# Designing a minibinder for a GIY-YIG nuclease family protein

The starting design is a 64-residue minibinder that lies along an exposed strand of its target, a GIY-YIG nuclease family protein from Gammaproteobacteria. All structures and binding outcomes here are computed predictions, and none is measured in an assay.

Target sequence: MAKKTSYKLEFDGFWRSEDKQDIPEGTGIYCVYEGKYCDEGEDAGSIELLTLIYVGESKNVRQRIIKHEKFREWMQHTHKGTELCFSYAPYEGKVPDRKRISAALIYQHQPPSNKKQLNSFPYDKTQIVLSGNIDLLTEQFDLDKVLS

Starting design: SRVVRLFDSKGKDPRAVMAEVKRRLIERFGAEEGRELFSQNRGRLSNPERLDPRFAAVLDEVLA

In silico complex, binder last:
């Protein structure tokens, strides 16, 4: 049987665009969403997660999000009354494992702003287990190698 | 779509609450440690069981 590697990630979230300077300067995985913030009624203080736009990884997630070259492209996936918002999962493991995790999330979820890793998953059997603020993400999934 | 309650500010202005929490953390733990504690916990408000006890205590004081 092919060897399966399992990664567990716990996401913190969600930071609104106005709060991105408060995102930790940590290593790990981040997600960019379209969200609709509710400031009135029984749902006041809530955010509705509408679209998973982008998945990335960085040794400094705050810096990557604040200065990302794709910011204008992410904004194209928002609409009147919605905004970008963010989640972050710390991961202090090795760079190859961090890239494998992000590739798995990208392949599984097909975010519209990701350009690479949509049609292939060139890794051995991988299990991803997610917890925390993982709205619109699949809580647990396995991927086999896919070459294109 | 999924709806997540980010923060129950108990009828207070959420921005004012967070600003005061940050100010008190800095006052008690110093600028570097206080800002780091704020940053690490600001994104966990929807999961209060995961909050650092020092952050949670300050938040409770501000909301009292």
């Amino acid at each position: 049987m092919a060897k399966k590697t399992s990664y567990k990630l716990e996401f913190d979230g969600f930071w609104r665009s106005e709060d991105k300077q408060d995102i930790p300067e940590g290593t790990g995985i981040y997600c960019v969403y379209e969200g609709k913030y509710c400031d009135e009624g029984e749902d006041a203080g809530s955010i509705e997660l509408l679209t998973l736009i982008y998945v990335g990884e960085s040794k400094n997630v705050r810096q990557r999000i604040i200065k990302h070259e794709k910011f204008r492209e992410w904004m194209q996936h928002t609409h009147k009354g919605t905004e970008l918002c963010f989640s972050y999962a710390p991961y202090e493991g090795k760079v190859p494992d961090r890239k494998r995790i992000s590739a798995a999330l990208i392949y599984q979820h097909q975010p519209p702003s990701n350009k690479k890793q949509l049609n292939s998953f060139p890794y051995d059997k991988t299990q991803i287990v997610l917890s925390g603020n993982i709205d619109l993400l699949t809580e647990q999934f396995d991927l086999d190698k896919v070459l294109s | 779509s999924r709806v997540v309650r980010l923060f129950d500010s108990k009828g207070k202005d959420p921005r004012a609450v967070m600003a005061e929490v940050k100010r008190r953390l800095i006052e008690r733990f110093g600028a570097e440690e206080g800002r780091e504690l704020f940053s690490q916990n600001r994104g966990r408000l929807s999961n209060p069981e995961r909050l650092d006890p020092r952050f949670a205590a300050v938040l409770d004081e501000v909301l009292a």

Binder R2, V4 and L6 form backbone hydrogen bonds with target L49, I47 and G45, and the L6 side chain rests against target F14, Y37 and I47. The binder's second helix meets target D22. In the loop that follows, binder R42, R44 and R50 form salt bridges with target D19, D12 and E10. Each design is compared with the incumbent, the best design so far.

## The acidic patch at target E10 and D12

The first design combines binder substitutions S39Q and R50Q, and predicted affinity falls. In the incumbent, S39 hydrogen-bonds to the backbone of target D22, while R50 pairs with target E10 and D12. The variant cannot be placed reliably on the target. Glutamine is longer than serine and lacks arginine's charge, so either change could be responsible.

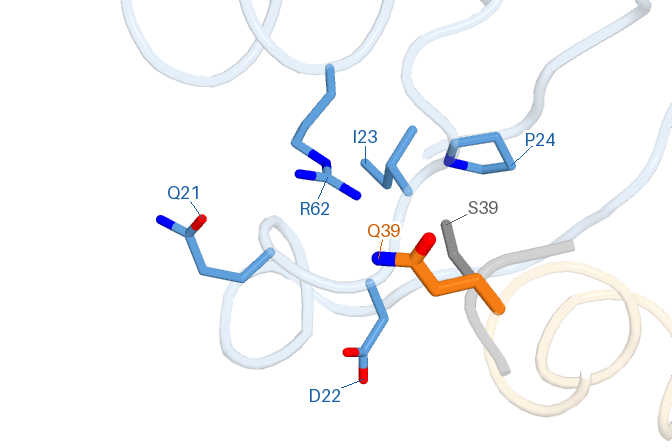
S39Q beside target Q21, D22, I23, P24 and R62, with the old side chain gray, the new one orange and target residues blue. In every panel, a dashed line is a polar contact in that particular model; a bond that most other predictions lack is treated as absent in the text.

With binder R50E alone, the predicted effect is strongly negative, and the binding mode becomes uncertain. Glutamate puts a negative charge where arginine bridged target E10 and D12, probably turning attraction into repulsion.

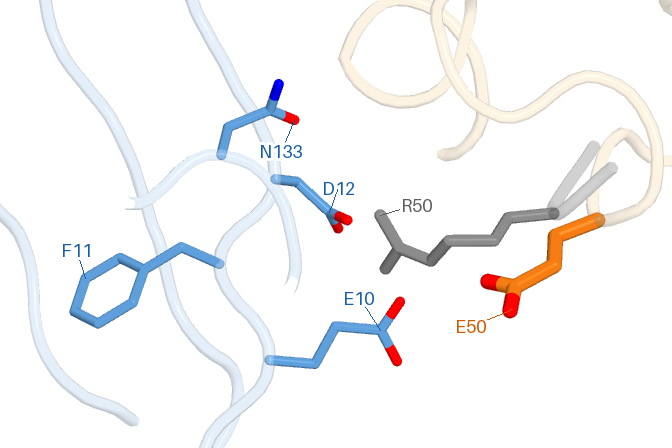
R50E with target E10, F11, D12 and N133.

Binder R50M lowers predicted affinity and also yields no dependable placement. Methionine keeps a long, flexible chain that could lie against target E10, but it cannot form salt bridges. The inference is that this site needs positive charge, and that losing the charge costs less than reversing it.

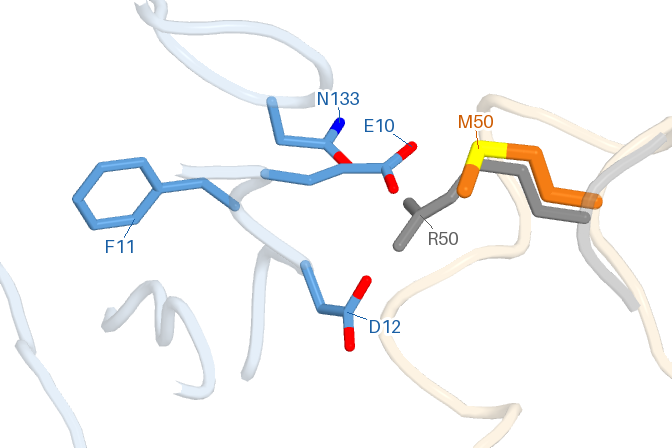
R50M with target E10, F11, D12 and N133.

## The binder's first strand and its flanking loops

Predicted affinity rises with binder K12D, which goes into the incumbent. Neither lysine nor aspartate at this loop position touches the target consistently, so the contacts do not explain the gain. An effect on the binder's own loop is possible.

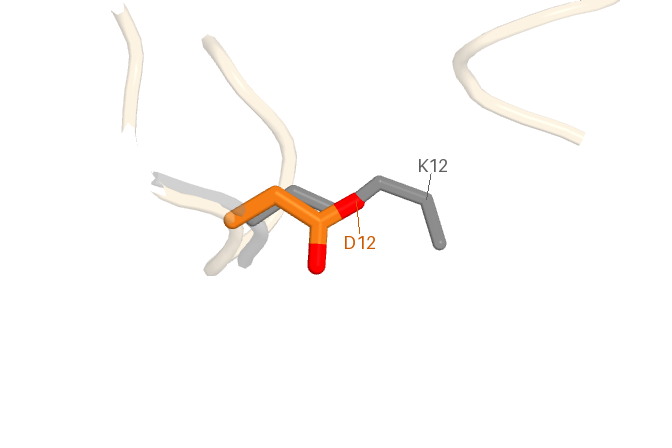
K12D on the binder, with no target residue near enough to draw.

Together, binder S1T, L6N and F7K have a large negative predicted effect. Previously, S1 contacts target E48 and L50, L6 sits against target F14, Y37 and I47, and both L6 and F7 make backbone hydrogen bonds with target G45. The variant has no trustworthy docking position. Replacing hydrophobic side chains with polar ones may undermine the end of the strand, though no substitution is isolated.

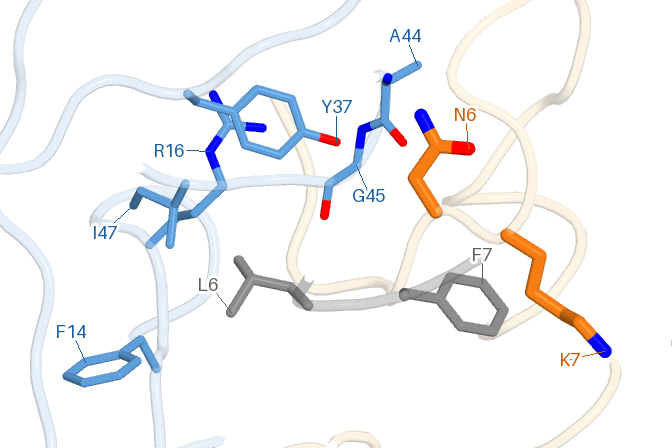
L6N and F7K laid onto the earlier design's pose, with target F14, R16, Y37, A44, G45 and I47.

The next design pairs binder V3K with S39P, and predicted affinity falls. V3 had rested on target E48 and S39 had bonded to the backbone of target D22, but the new arrangement is unresolved. Proline has no hydroxyl and tends to distort helices, while lysine favors strands less than valine does. Either could contribute.

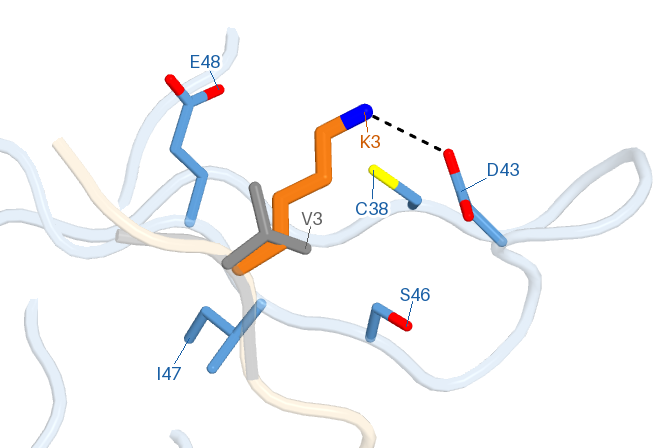
V3K near target C38, D43, S46, I47 and E48.

For binder R2T with V3T, the predicted effect is positive, and both are carried forward. T2 keeps the backbone bond to target L49 and makes a hydrogen bond to target D135, which arginine had simply leaned against. T3 only grazes target S46, I47 and E48, where valine had firmer contact with E48. Threonine suits an exposed strand because it is both beta-branched and polar, but the credit belongs to the pair.

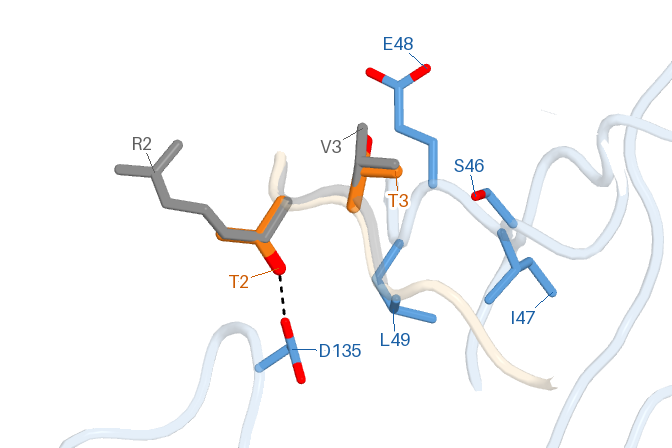
R2T and V3T with target S46, I47, E48, L49 and D135.

Predicted affinity drops sharply with binder L6Y. Leucine fits against target F14, Y37 and I47 while its backbone bonds to target G45, whereas the tyrosine variant finds no convincing seat. A rigid ring tipped with a hydroxyl is probably too bulky or too polar for this spot.

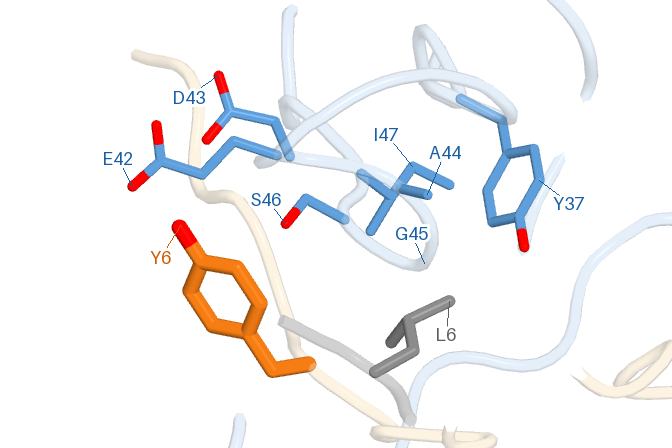
L6Y laid onto the earlier design's pose, with target Y37, E42, D43, A44, G45, S46 and I47.

Binder T3K and S46G together bring a steep fall in predicted affinity. K3 gains a salt bridge with target D43, and binder K22 gains one with target D22. However, G46 loses serine's hydrogen bond to target N133, binder T2 loses its bond to target D135, and binder L6 parts from target F14. Glycine may also loosen the loop. The two substitutions cannot be separated, but new salt bridges evidently do not guarantee a predicted gain.

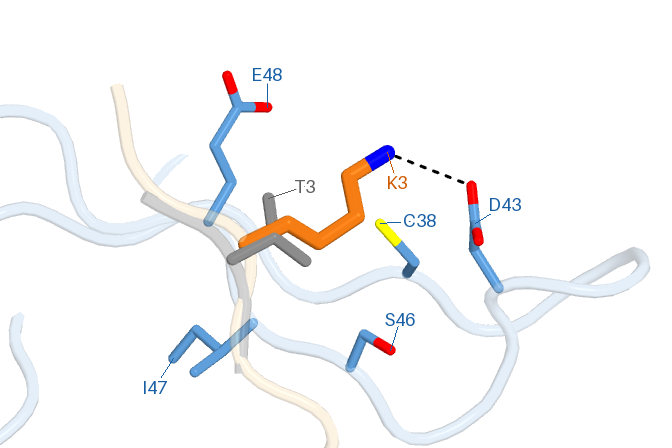
T3K near target C38, D43, S46, I47 and E48.

Binder R5K raises predicted affinity and joins the incumbent. Arginine hydrogen-bonds to the backbone of target E42 and A44, while lysine keeps only the A44 bond, and neighboring binder V4 now reaches target F14. The smaller charged group may sit more easily against this target loop, although the contacts offer no clear reason.

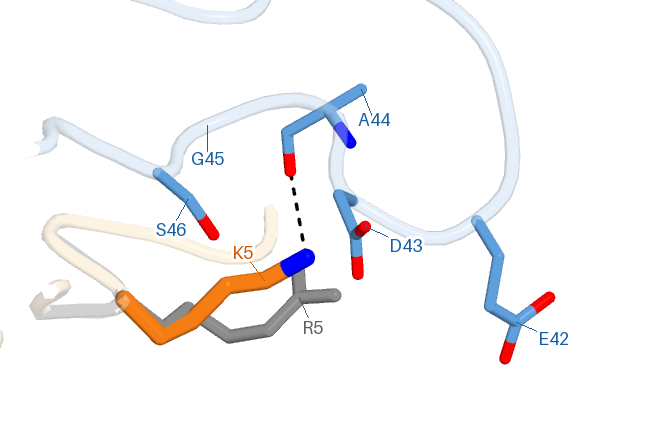
R5K beside target E42, D43, A44, G45 and S46.

The predicted effect of binder S1R is negative. Serine hydrogen-bonds to target E48 and lies against E48 and L50, whereas arginine merely brushes target L49 and L50. No salt bridge with E48 appears, suggesting that the short hydroxyl is better placed than a long, mobile cation at the chain end.

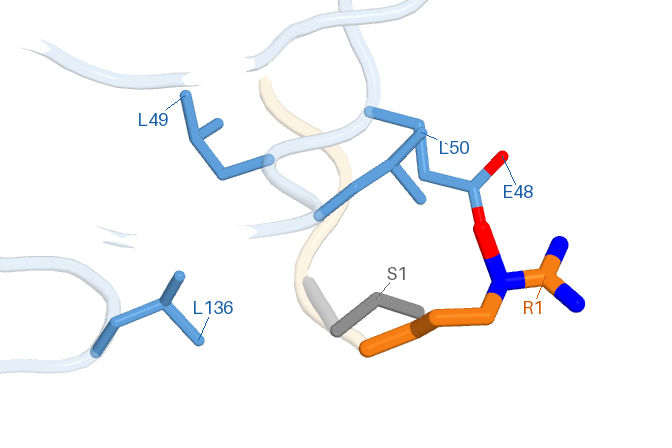
S1R with target E48, L49, L50 and L136.

## Binder loops facing target G13, F14 and G45

With binder G43V, predicted affinity falls a long way. The backbone bond to target G13 survives, and valine adds contact with target D12, G13 and W15. Farther off, binder T2 loses its bond to target D135, and binder V4 moves from target F14 and L49 toward D135. Glycine allows close approach and unusual backbone angles, so a branched side chain may strain the loop or displace the binder.

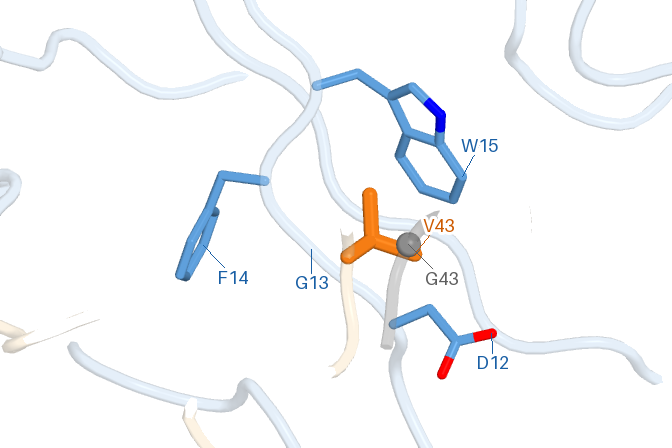
G43V against target D12, G13, F14 and W15.

Binder F7M has a strongly negative predicted effect. The backbone hydrogen bond to target G45 gives way to glancing contact with target A44 and G45, and binder R42 stops leaning on target D22. Since phenylalanine's contact runs through its backbone, the ring may serve to brace the binder's own structure.

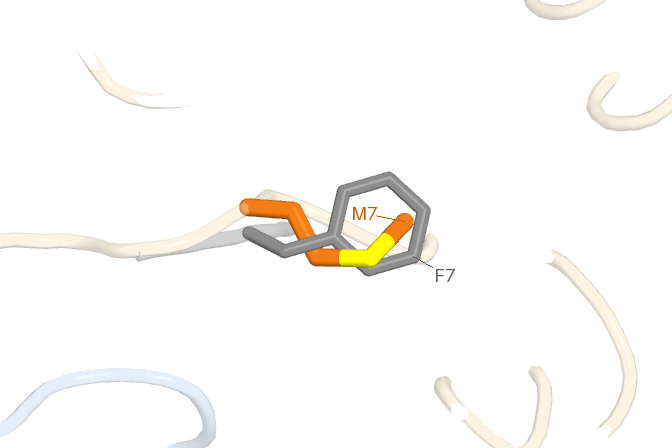
F7M on the binder, with no target residue within drawing range.

A design carrying binder L6I, R15K and R42K shows a large fall in predicted affinity. K15 forms a salt bridge with target E18, and K42 preserves arginine's bridges to target D19 and D22. I6 still contacts target G45 and I47 but loses F14 and Y37, and binder V4 also leaves F14. Isoleucine's branching near the backbone is a plausible cause, though it is not tested alone.

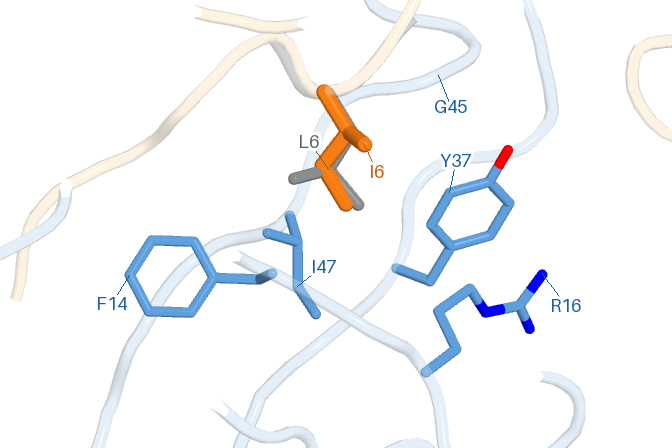
L6I with target F14, R16, Y37, G45 and I47.

## The rim, from target A44 to W15 and G132

Binder S9T, Q40D and N47H together raise predicted affinity, and all enter the incumbent. T9 touches target A44, where serine had no lasting contact. D40, like the glutamine before it, stays at the fringe near target D12. H47 trades asparagine's hydrogen bond to target N133 for contact with target G132.

Elsewhere, binder K5 picks up the backbone of target E42, binder V4 shifts from target F14 and L49 to D135, and binder T2 loses its D135 bond. Binder D13 also approaches the like-charged target D39. The added contact at the rim may outweigh these costs, but no single substitution can be credited.

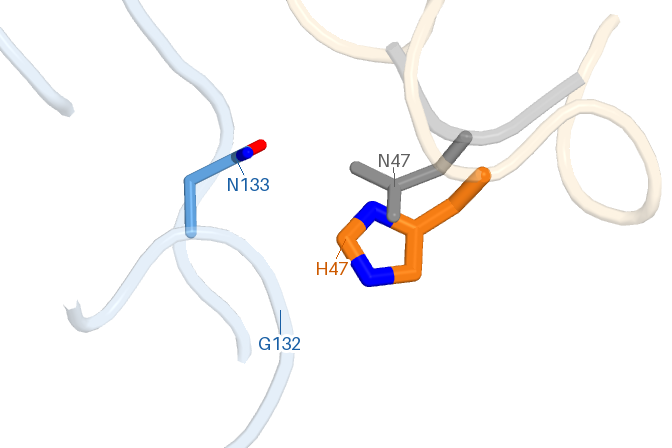
N47H beside target G132 and N133.

The reversion K5R in the binder sends predicted affinity sharply down, although both residues bond to the backbone of target E42 and A44. Binder T9 loses target A44, while binder T2 and V4 recover their earlier contacts. These shifts do not explain the size of the fall, but lysine is now favored over arginine in two backgrounds.

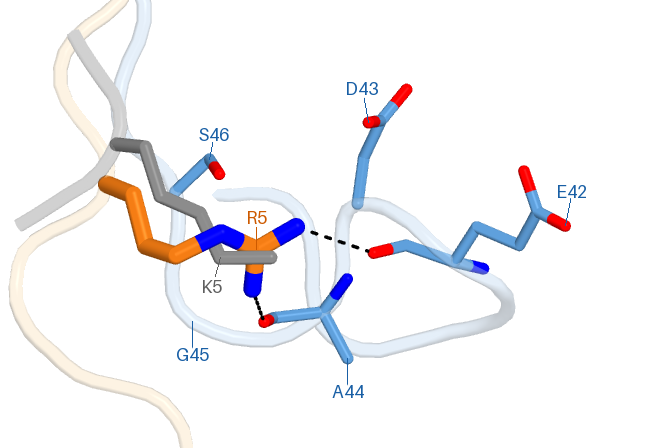
K5R beside target E42, D43, A44, G45 and S46.

The predicted effect of binder R42S is positive, and the substitution is kept. Arginine's salt bridge with target D19 is replaced by a hydrogen bond from serine to target W15. An exposed salt bridge can be worth little once a long side chain has been immobilized and stripped of water, so a compact polar residue may be the better fit.

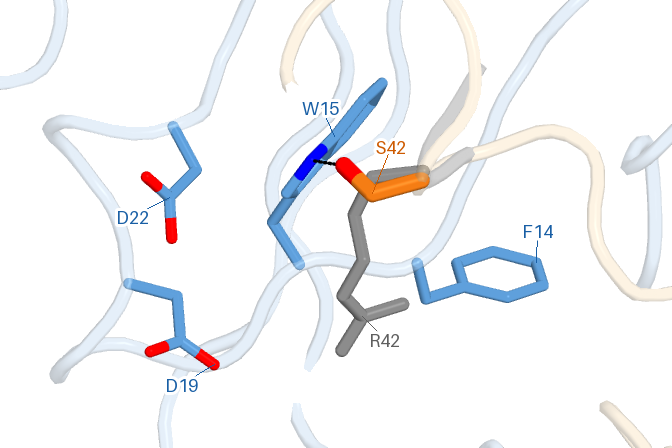
R42S with target F14, W15, D19 and D22.

Combining binder F7E with R50F causes a large drop in predicted affinity and leaves the complex poorly defined. In this incumbent, F7 only skims target A44 and G45, while R50 still bridges target E10 and D12. The design removes both that charge and a ring that may support the binder's fold, and either loss could matter.

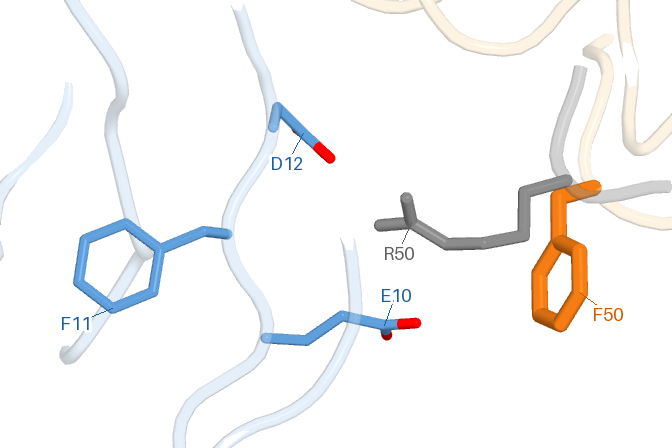
R50F laid onto the earlier design's pose, with target E10, F11 and D12.

## The assembled interface

The best design overall is the incumbent that adds R42S. It carries binder substitutions R2T, V3T, R5K, S9T, K12D, Q40D, R42S and N47H. Its predicted affinity is far above that of the start, and its interface is modelled with confidence.

Final design: STTVKLFDTKGDDPRAVMAEVKRRLIERFGAEEGRELFSDNSGRLSHPERLDPRFAAVLDEVLA

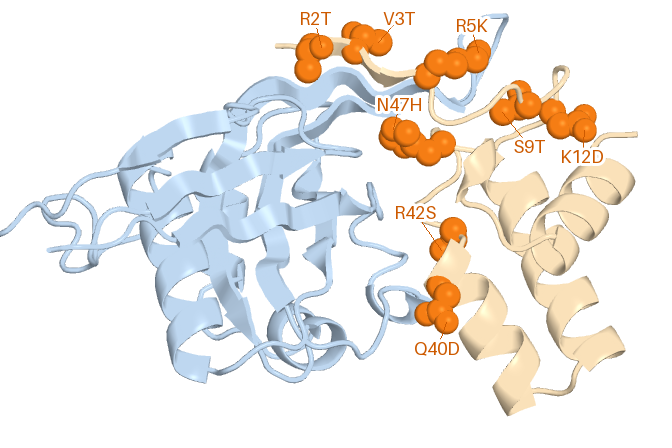
The final complex, with the target pale blue, the binder pale orange and side chains that differ from the start shown as orange spheres.

## What this target wants

The predictions favor a binder strand whose positions 2, 4 and 6 pair through the backbone with target L49, I47 and G45. Along it, they prefer serine over arginine at binder position 1, threonines as a pair at 2 and 3, and lysine over arginine at 5. Leucine at 6 and phenylalanine at 7 outperform every variant that replaces them, even though the final L6 side chain contacts only target I47.

At the second site, the predictions favor arginine at binder position 50, facing target E10 and D12, and glycine at 43, against target G13. Binder R44 also bridges target D12 but is never varied. Serine at 42 is preferred for its bond to target W15. Binder S39 and S46 supply hydrogen bonds to target D22 and N133, although their replacements are tested only in combinations. Binder T9, D40 and H47 are supported as a group, and aspartate at binder position 12 helps without a visible contact.

The predictions disfavor a neutral or acidic residue at binder position 50, a bulky aromatic at 6, a branched side chain at 43 and methionine at 7. Although this target surface is acidic, they do not reward positive charge everywhere: it appears essential opposite target E10 and D12, while small polar residues do better at binder positions 1 and 42.